# Nanobody substitutions at the surface of PpsA

The target is phthiocerol synthesis polyketide synthase type I PpsA from Cyanophyceae, possibly a single domain of it.

Target sequence: MSREKIEQWLTDRLASLLGVDREDIDLEKSIFTYGLDSSVALSLTGELEAMLGLELDPILFWEYPKISELSEYLVAELAQK

Starting nanobody, numbered sequentially along the chain: QVQLQESGGGLVQPGGSLRLSCAASGSLSSINIMGWYRQTPGNQRELVATINELGATKYADSLKGRFTISRENAENTVYLQMNSLKPEDTAIYYCKYYDLQPGKRPISYWGQGTQVTVSS

This is the structural model for those sequences.
């Protein structure tokens, strides 16, 4: 899974949750500025674990709240798998 | 700044049940995740279950269906109901509290642990 595919998945998922177009999502903006709550962040972590076959910290989005930084971290974790 | 008090561990026969509790006190955050991890000698702590301030839960896949995490926000206490216990569930169970604020590094706290022993 490439960094770009992970970024695309996260962007699409966030846009769907907010009811906006993908183009409205800024990869360099904290996802919490869009008003997502901690339950959604926890749920998204579980979706990422299932998709990527990784064990991820339940606080993943608080450690990496920008899609750009999170995608970079996830690619690195996949490379070490 | 956050203190965690675990209780409810002990010795139980296979097939039995235990209920762990963890009371949090101190400088508590409105956005937080509390949970349970367990550890056997020579291994890393592994996730058992977490629950956030709104009641959303996450479980380790292997434990789903046997263990239930719940939360009582008025007392800042989380519970782990453990049913159908097996000898492989023998471990030290640790409570964990995550202090979460948007735009800041997360801070976490561990309890001292409570021993659960399932006799063979």
């Amino acid at each position: 899974m490439s960094r770009e595919k992970i970024e695309q998945w996260l962007t699409d998922r966030l846009a769907s949750l907010l009811g906006v177009d993908r183009e409205d999502i800024d990869l360099e903006k904290s996802i919490f500025t869009y008003g997502l709550d901690s339950s959604v962040a926890l749920s998204l972590t579980g979706e990422l674990e299932a998709m990527l076959g990784l064990e991820l910290d339940p606080i993943l989005f608080w450690e990496y709240p920008k899609i750009s930084e999170l995608s970079e971290y996830l690619v690195a974790e996949l490379a070490q798998k | 700044q956050v203190q965690l008090q675990e209780s409810g561990g002990g010795l139980v026969q296979p097939g039995g049940s235990l209920r762990l509790s963890c009371a949090a006190s101190g400088s508590l955050s409105s956005i937080n995740i509390m949970g349970w991890y367990r550890q056997t000698p020579g291994n890393q702590r592994e996730l058992v279950a977490t629950i956030n301030e709104l009641g959303a839960t996450k479980y380790a896949d292997s434990l789903k269906g046997r263990f239930t995490i719940s939360r009582e926000n008025a007392e800042n206490t989380v519970y782990l109901q453990m049913n159908s216990l097996k000898p492989e569930d023998t471990a030290i169970y640790y409570c964990k509290y995550y202090d979460l604020q948007p735009g800041k590094r997360p801070i976490s706290y561990w309890g001292q642990g409570t021993q659960v022993t399932v006799s063979s």

Every structure here, and every verdict on whether binding strengthens, weakens or holds, comes from computation rather than measurement.

## Round 1: Y98→L and L100→G

In the binder's CDR3, Y98 rests against target P58 and I59, and L100 against target I59 and W62. What happens when both shrink?

Result: The pair is predicted to be damaging, and the starting design remains the parent sequence. The variant cannot be placed reliably on the target. Lost hydrophobic contact is a plausible cause, though either substitution could be responsible.

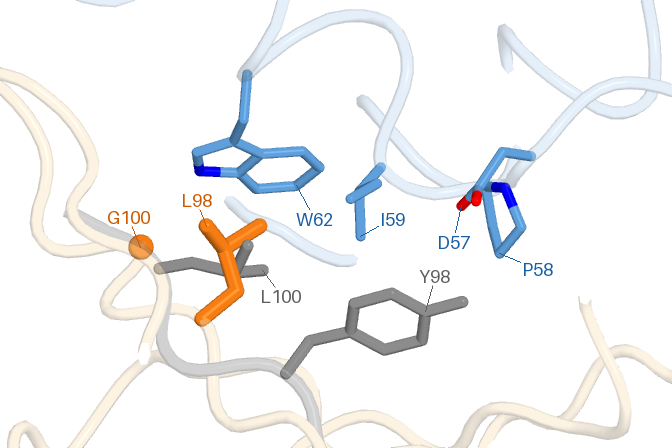
Y98→L and L100→G near target P58, I59 and W62, with old side chains gray, new ones orange and target residues blue. Dashes in these pictures mark polar contacts in a single prediction; a bond that most other predictions lack is treated as absent in the text.

## Round 2: L54→G

L54, in the binder's CDR2, only grazes target D37, S38 and S39. Does removing its side chain matter?

Result: The substitution is predicted to be tolerated, but is not kept. G54 brushes S39 alone, and binder P106 loses touch with target E63. The leucine apparently contributes little.

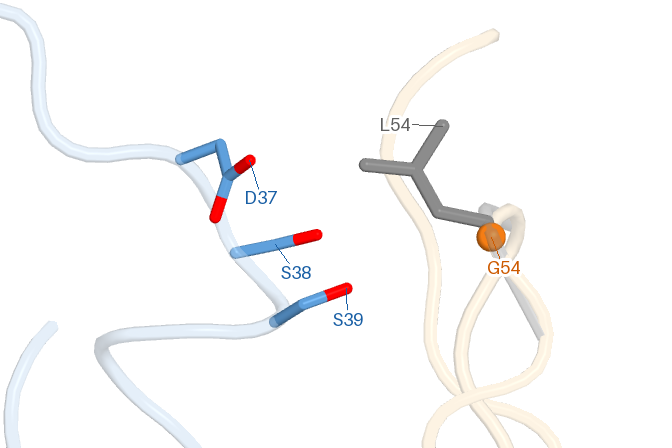
L54→G beside target D37, S38 and S39.

## Round 3: N52→D

The binder's CDR2 residue N52 hydrogen-bonds to target S38 and S39. Can a carboxylate stand in for its amide?

Result: Predicted affinity falls, and the parent sequence stays. No dependable binding mode emerges. Aspartate lacks asparagine's side-chain hydrogen-bond donor and brings a negative charge near target D37, either of which may be costly.

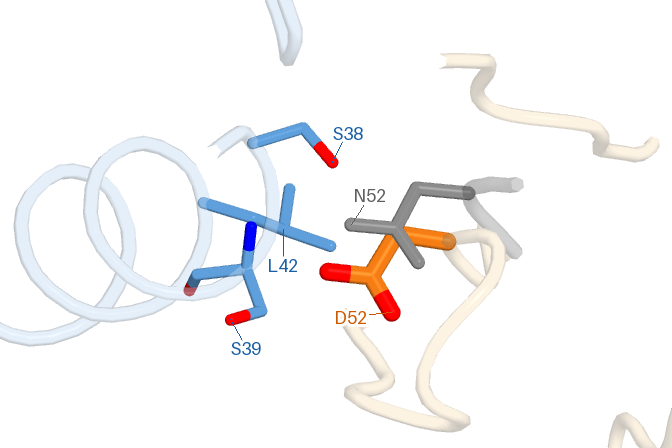
N52→D with target S38, S39 and L42.

## Round 4: A56→L and L100→M

Binder A56, in CDR2, sits against target S39, while L100 meets target I59 and W62. How do longer side chains fare at both sites?

Result: Together they are predicted to be damaging and are dropped. The complex is too uncertain to give contacts. Leucine might crowd S39, or methionine might fit the hydrophobic patch poorly, but this round cannot separate the two.

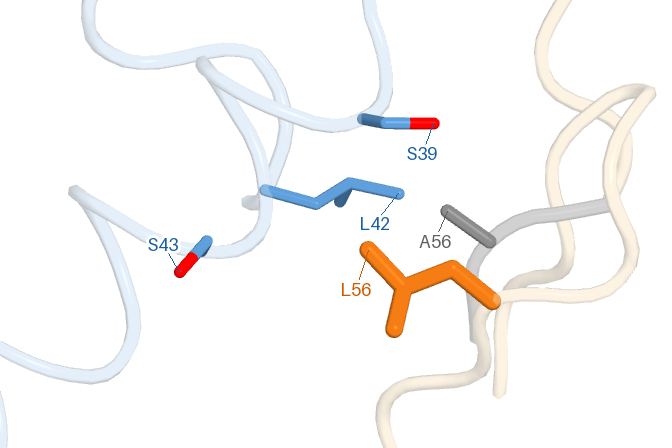
A56→L near target S39, L42 and S43.

## Round 5: N52→R and L100→I

Arginine replaces the binder's hydrogen-bonding partner for target S38 and S39, and isoleucine replaces the leucine against target I59 and W62. What is the combined effect?

Result: Predicted affinity drops, so neither is retained, and the binder's placement is unresolved. Arginine may be too long for the site, and isoleucine's branch near the backbone may alter CDR3 packing.

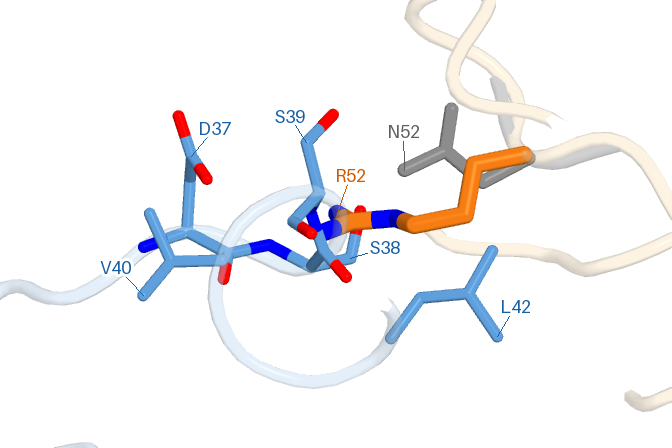
N52→R laid onto the parent sequence's pose, near target D37, S38, S39 and L42.

## Round 6: N52→S and T57→D

Binder N52 bonds to target S38 and S39, whereas T57, also in CDR2, only skims target L42. What do serine and aspartate do here?

Result: The pair is predicted to be tolerated, leaving the parent sequence in place. S52 keeps the hydrogen bond to S39, D57 finds no consistent partner, and binder P106 slips away from target E63. A small hydroxyl side chain seems adequate at 52.

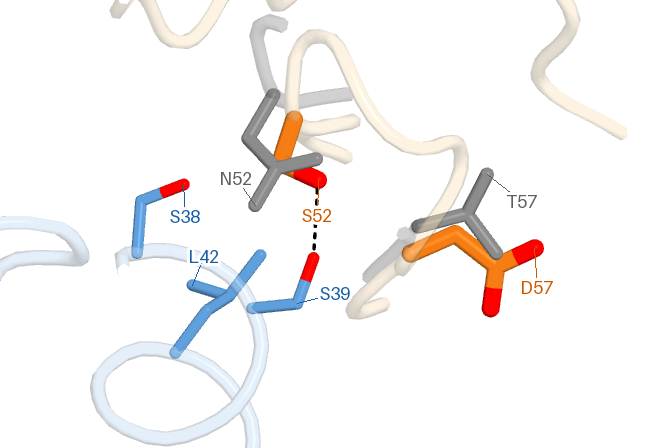
N52→S and T57→D with target S38, S39 and L42.

## Round 7: L54→I

Binder L54 lies just within reach of target D37, S38 and S39. Does its isomer behave differently?

Result: Predicted affinity is about unchanged, and the substitution is not adopted. The modelled pose is unreliable, so the verdict carries some doubt, but it agrees with a peripheral role for position 54.

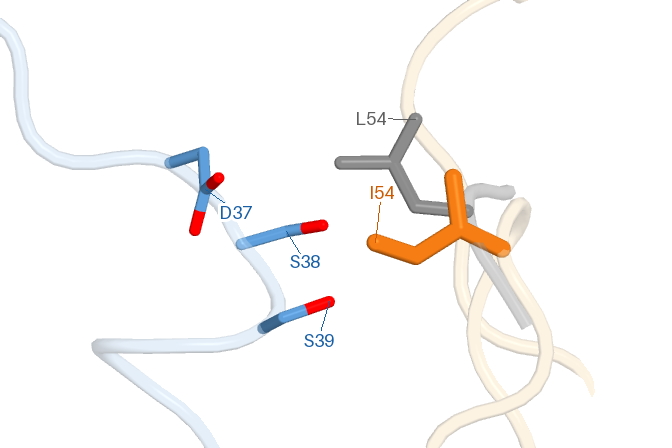
L54→I beside target D37, S38 and S39.

## Round 8: P106→I

P106, in the binder's CDR3, lies against target I59, W62 and E63. What follows from exchanging its ring for a branched chain?

Result: Predicted affinity rises sharply, and this variant becomes the parent sequence. I106 meets the same residues, so new partners do not explain the gain. Isoleucine may fill the hydrophobic surface more fully, or losing proline's backbone constraint may let the loop settle.

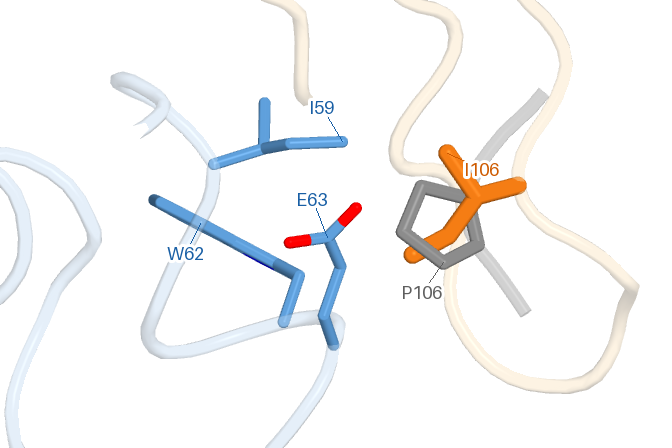
P106→I against target I59, W62 and E63.

## Round 9: Y98→D

The ring of binder Y98 covers target P58 and I59. How does a short acidic side chain compare?

Result: It is predicted to be severely damaging and is discarded. No trustworthy complex is obtained. The likely problem is a charge pressed against nonpolar residues, close to the target's own acidic D57.

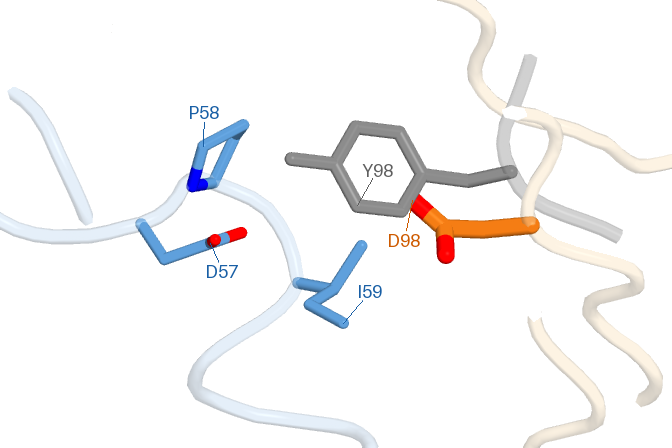
Y98→D near target D57, P58 and I59.

## Round 10: I106→V

Binder I106 spans target I59, W62 and E63. Does one carbon fewer make a difference?

Result: Predicted affinity falls, so isoleucine stays. V106 still meets I59 and W62 but not E63, and binder L100 loses contact with I59. The extra carbon seems to help the whole hydrophobic cluster fit together.

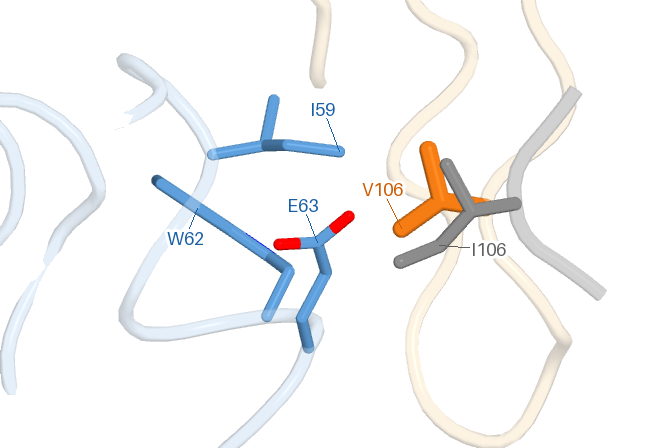
I106→V against target I59, W62 and E63.

## Round 11: L54→F and Y98→L

In the current parent sequence, L54 leans on target D37, and Y98 on target P58 and I59. What if the first gains an aromatic ring and the second loses one?

Result: Predicted affinity falls steeply, and both substitutions are left behind. The variant has no well-defined position on the target. Y98→L also features in round 1, which makes it a suspect, but it is never tested alone and phenylalanine's bulk could contribute.

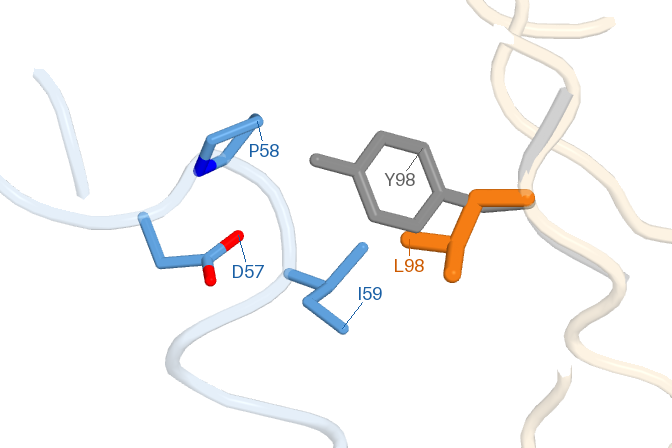
Y98→L laid onto the parent sequence's pose, near target D57, P58 and I59.

## Round 12: N52→T and Y98→H

Binder N52 hydrogen-bonds to target S38 and S39, and Y98 contacts target P58 and I59. How do threonine and a smaller ring perform?

Result: The pair is predicted to be advantageous, and both enter the parent sequence. T52 keeps the bond to S39 and nestles against target S38 and L42, while H98 touches only I59. Threonine's methyl group may add packing, and histidine preserves a flat ring, but neither can be credited separately.

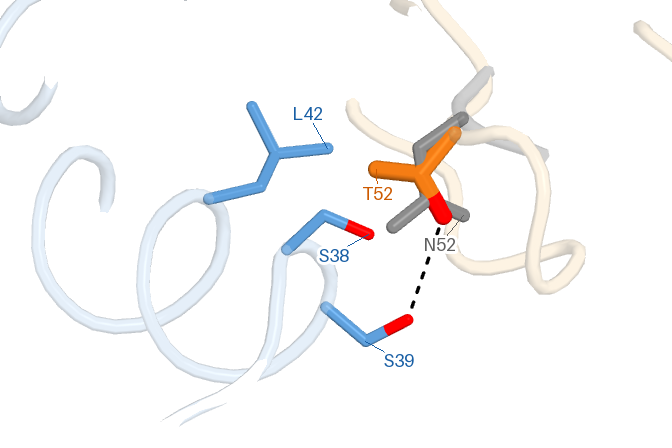
N52→T with target S38, S39 and L42.

## Round 13: A56→G

The methyl group of binder A56 abuts target S39. What happens without it?

Result: Predicted affinity rises, and G56 is carried forward. Its backbone now hydrogen-bonds to S39. Glycine probably allows a closer approach or a more comfortable turn, consistent with the loss in round 4, where leucine occupies this position.

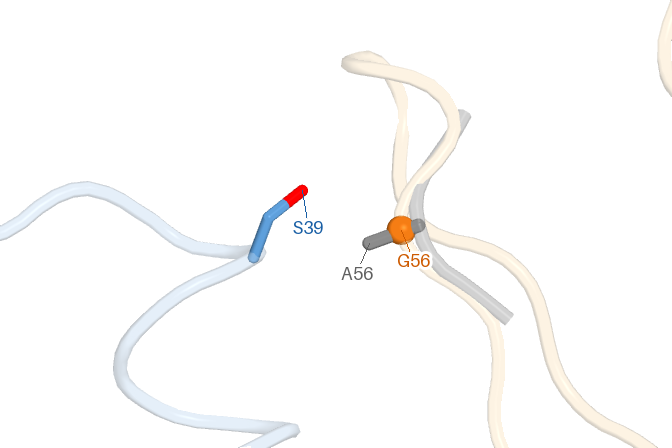
A56→G beside target S39.

## Round 14: I106→P

Binder I106 still contacts target I59, W62 and E63. With the newer substitutions in place, how does the original proline do?

Result: The reversal is predicted to be highly damaging, and I106 is retained. P106 reaches I59 and W62 but misses E63. Losing that contact is tolerated in rounds 2 and 6, so poorer hydrophobic fit or loop shape is the likelier explanation.

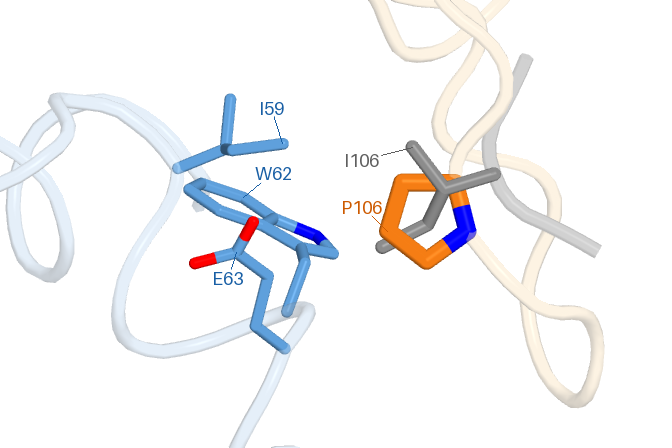
I106→P against target I59, W62 and E63.

## Round 15: I33→M and K58→S

Binder I33, in CDR1, touches target W62. Binder K58, in CDR2, runs along target L42 and G46 and forms a salt bridge with E49. What comes of replacing both?

Result: A large fall in predicted affinity leaves the parent sequence unchanged. The binding mode becomes uncertain. Serine offers neither lysine's reach nor its charge, a plausible cause, although methionine may also disturb packing at W62.

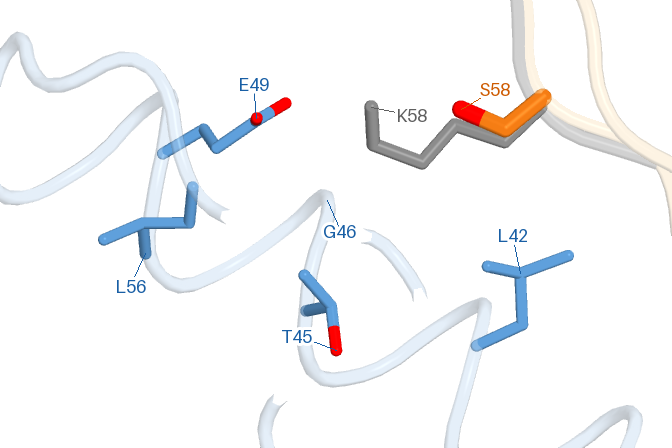
K58→S laid onto the parent sequence's pose, near target L42, G46 and E49.

## Round 16: L100→M

Binder L100 sits against target I59 and W62. What does methionine do as the only substitution?

Result: It is predicted to be strongly damaging and is not kept. No convincing pose is found. Since both side chains are hydrophobic, leucine's branched shape probably matters, and this substitution may also account for the loss in round 4.

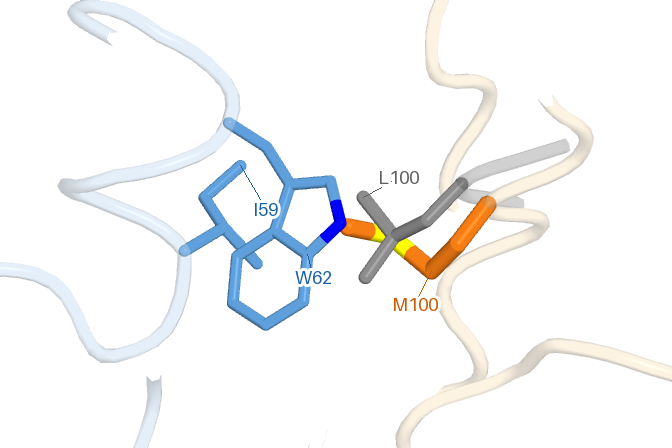
L100→M against target I59 and W62.

## Round 17: I31→Y

I31, in the binder's CDR1, makes only glancing contact with target S38 and W62. What does a large aromatic side chain do there?

Result: Predicted affinity drops sharply, so I31 stays. With no reliable complex, the contacts cannot explain the loss. Tyrosine may crowd the interface or reshape CDR1.

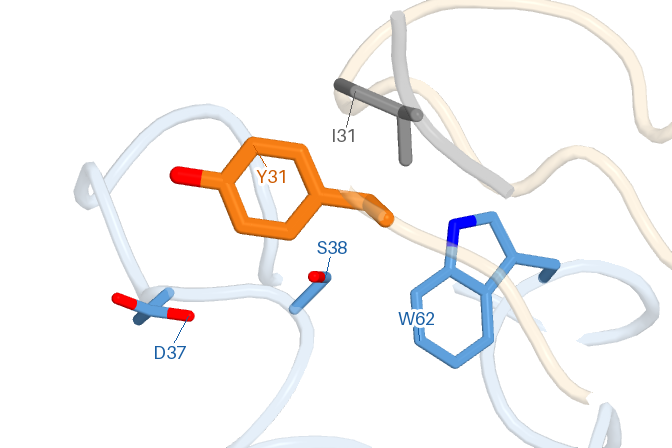
I31→Y near target D37, S38 and W62.

## The resulting design

The best design is the one from round 13, carrying N52→T, A56→G, Y98→H and P106→I. Its predicted affinity is far above that of the starting nanobody, and its interface is modelled with confidence.

Final sequence: QVQLQESGGGLVQPGGSLRLSCAASGSLSSINIMGWYRQTPGNQRELVATITELGGTKYADSLKGRFTISRENAENTVYLQMNSLKPEDTAIYYCKYHDLQPGKRIISYWGQGTQVTVSS

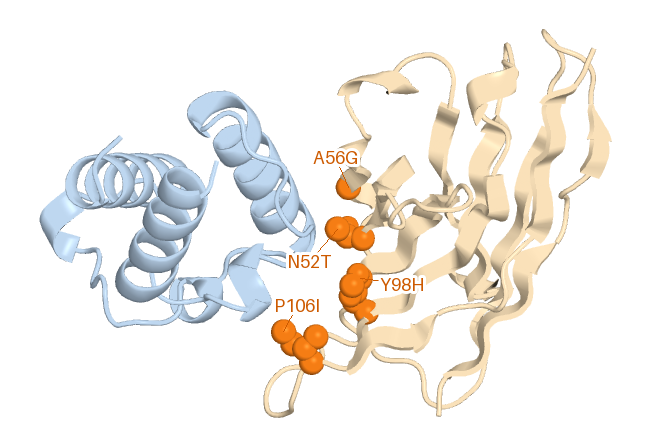
The final complex, with the target pale blue, the binder pale orange and side chains that differ from the start as orange spheres.

## What the target wants from a binder

At the target's hydrophobic patch of P58, I59 and W62, the predictions favor closely fitted side chains. Isoleucine at binder 106 gives the largest gain, outdoing valine and proline. Leucine is preferred at 100, where every replacement tried belongs to a weaker predicted binder. A ring, histidine or tyrosine, appears to suit 98. Binder I33 against W62, and T50 and framework L47 against P58, complete this patch, though none is tested alone.

Around target S38 and S39, the predictions favor small, uncharged hydrogen-bonding partners: threonine at binder 52, adopted together with H98, and glycine at 56. Binder E53, never varied, also bonds to S38. Position 54 accepts glycine or isoleucine with little predicted change. Lysine at 58 looks worth keeping for its salt bridge to target E49, although its replacement is only tested in a pair.

The predictions disfavor aspartate at binder 52 or 98, methionine at 100 and tyrosine at 31. On the weaker evidence of paired substitutions, they also disfavor arginine at 52, phenylalanine at 54 and leucine at 56 or 98.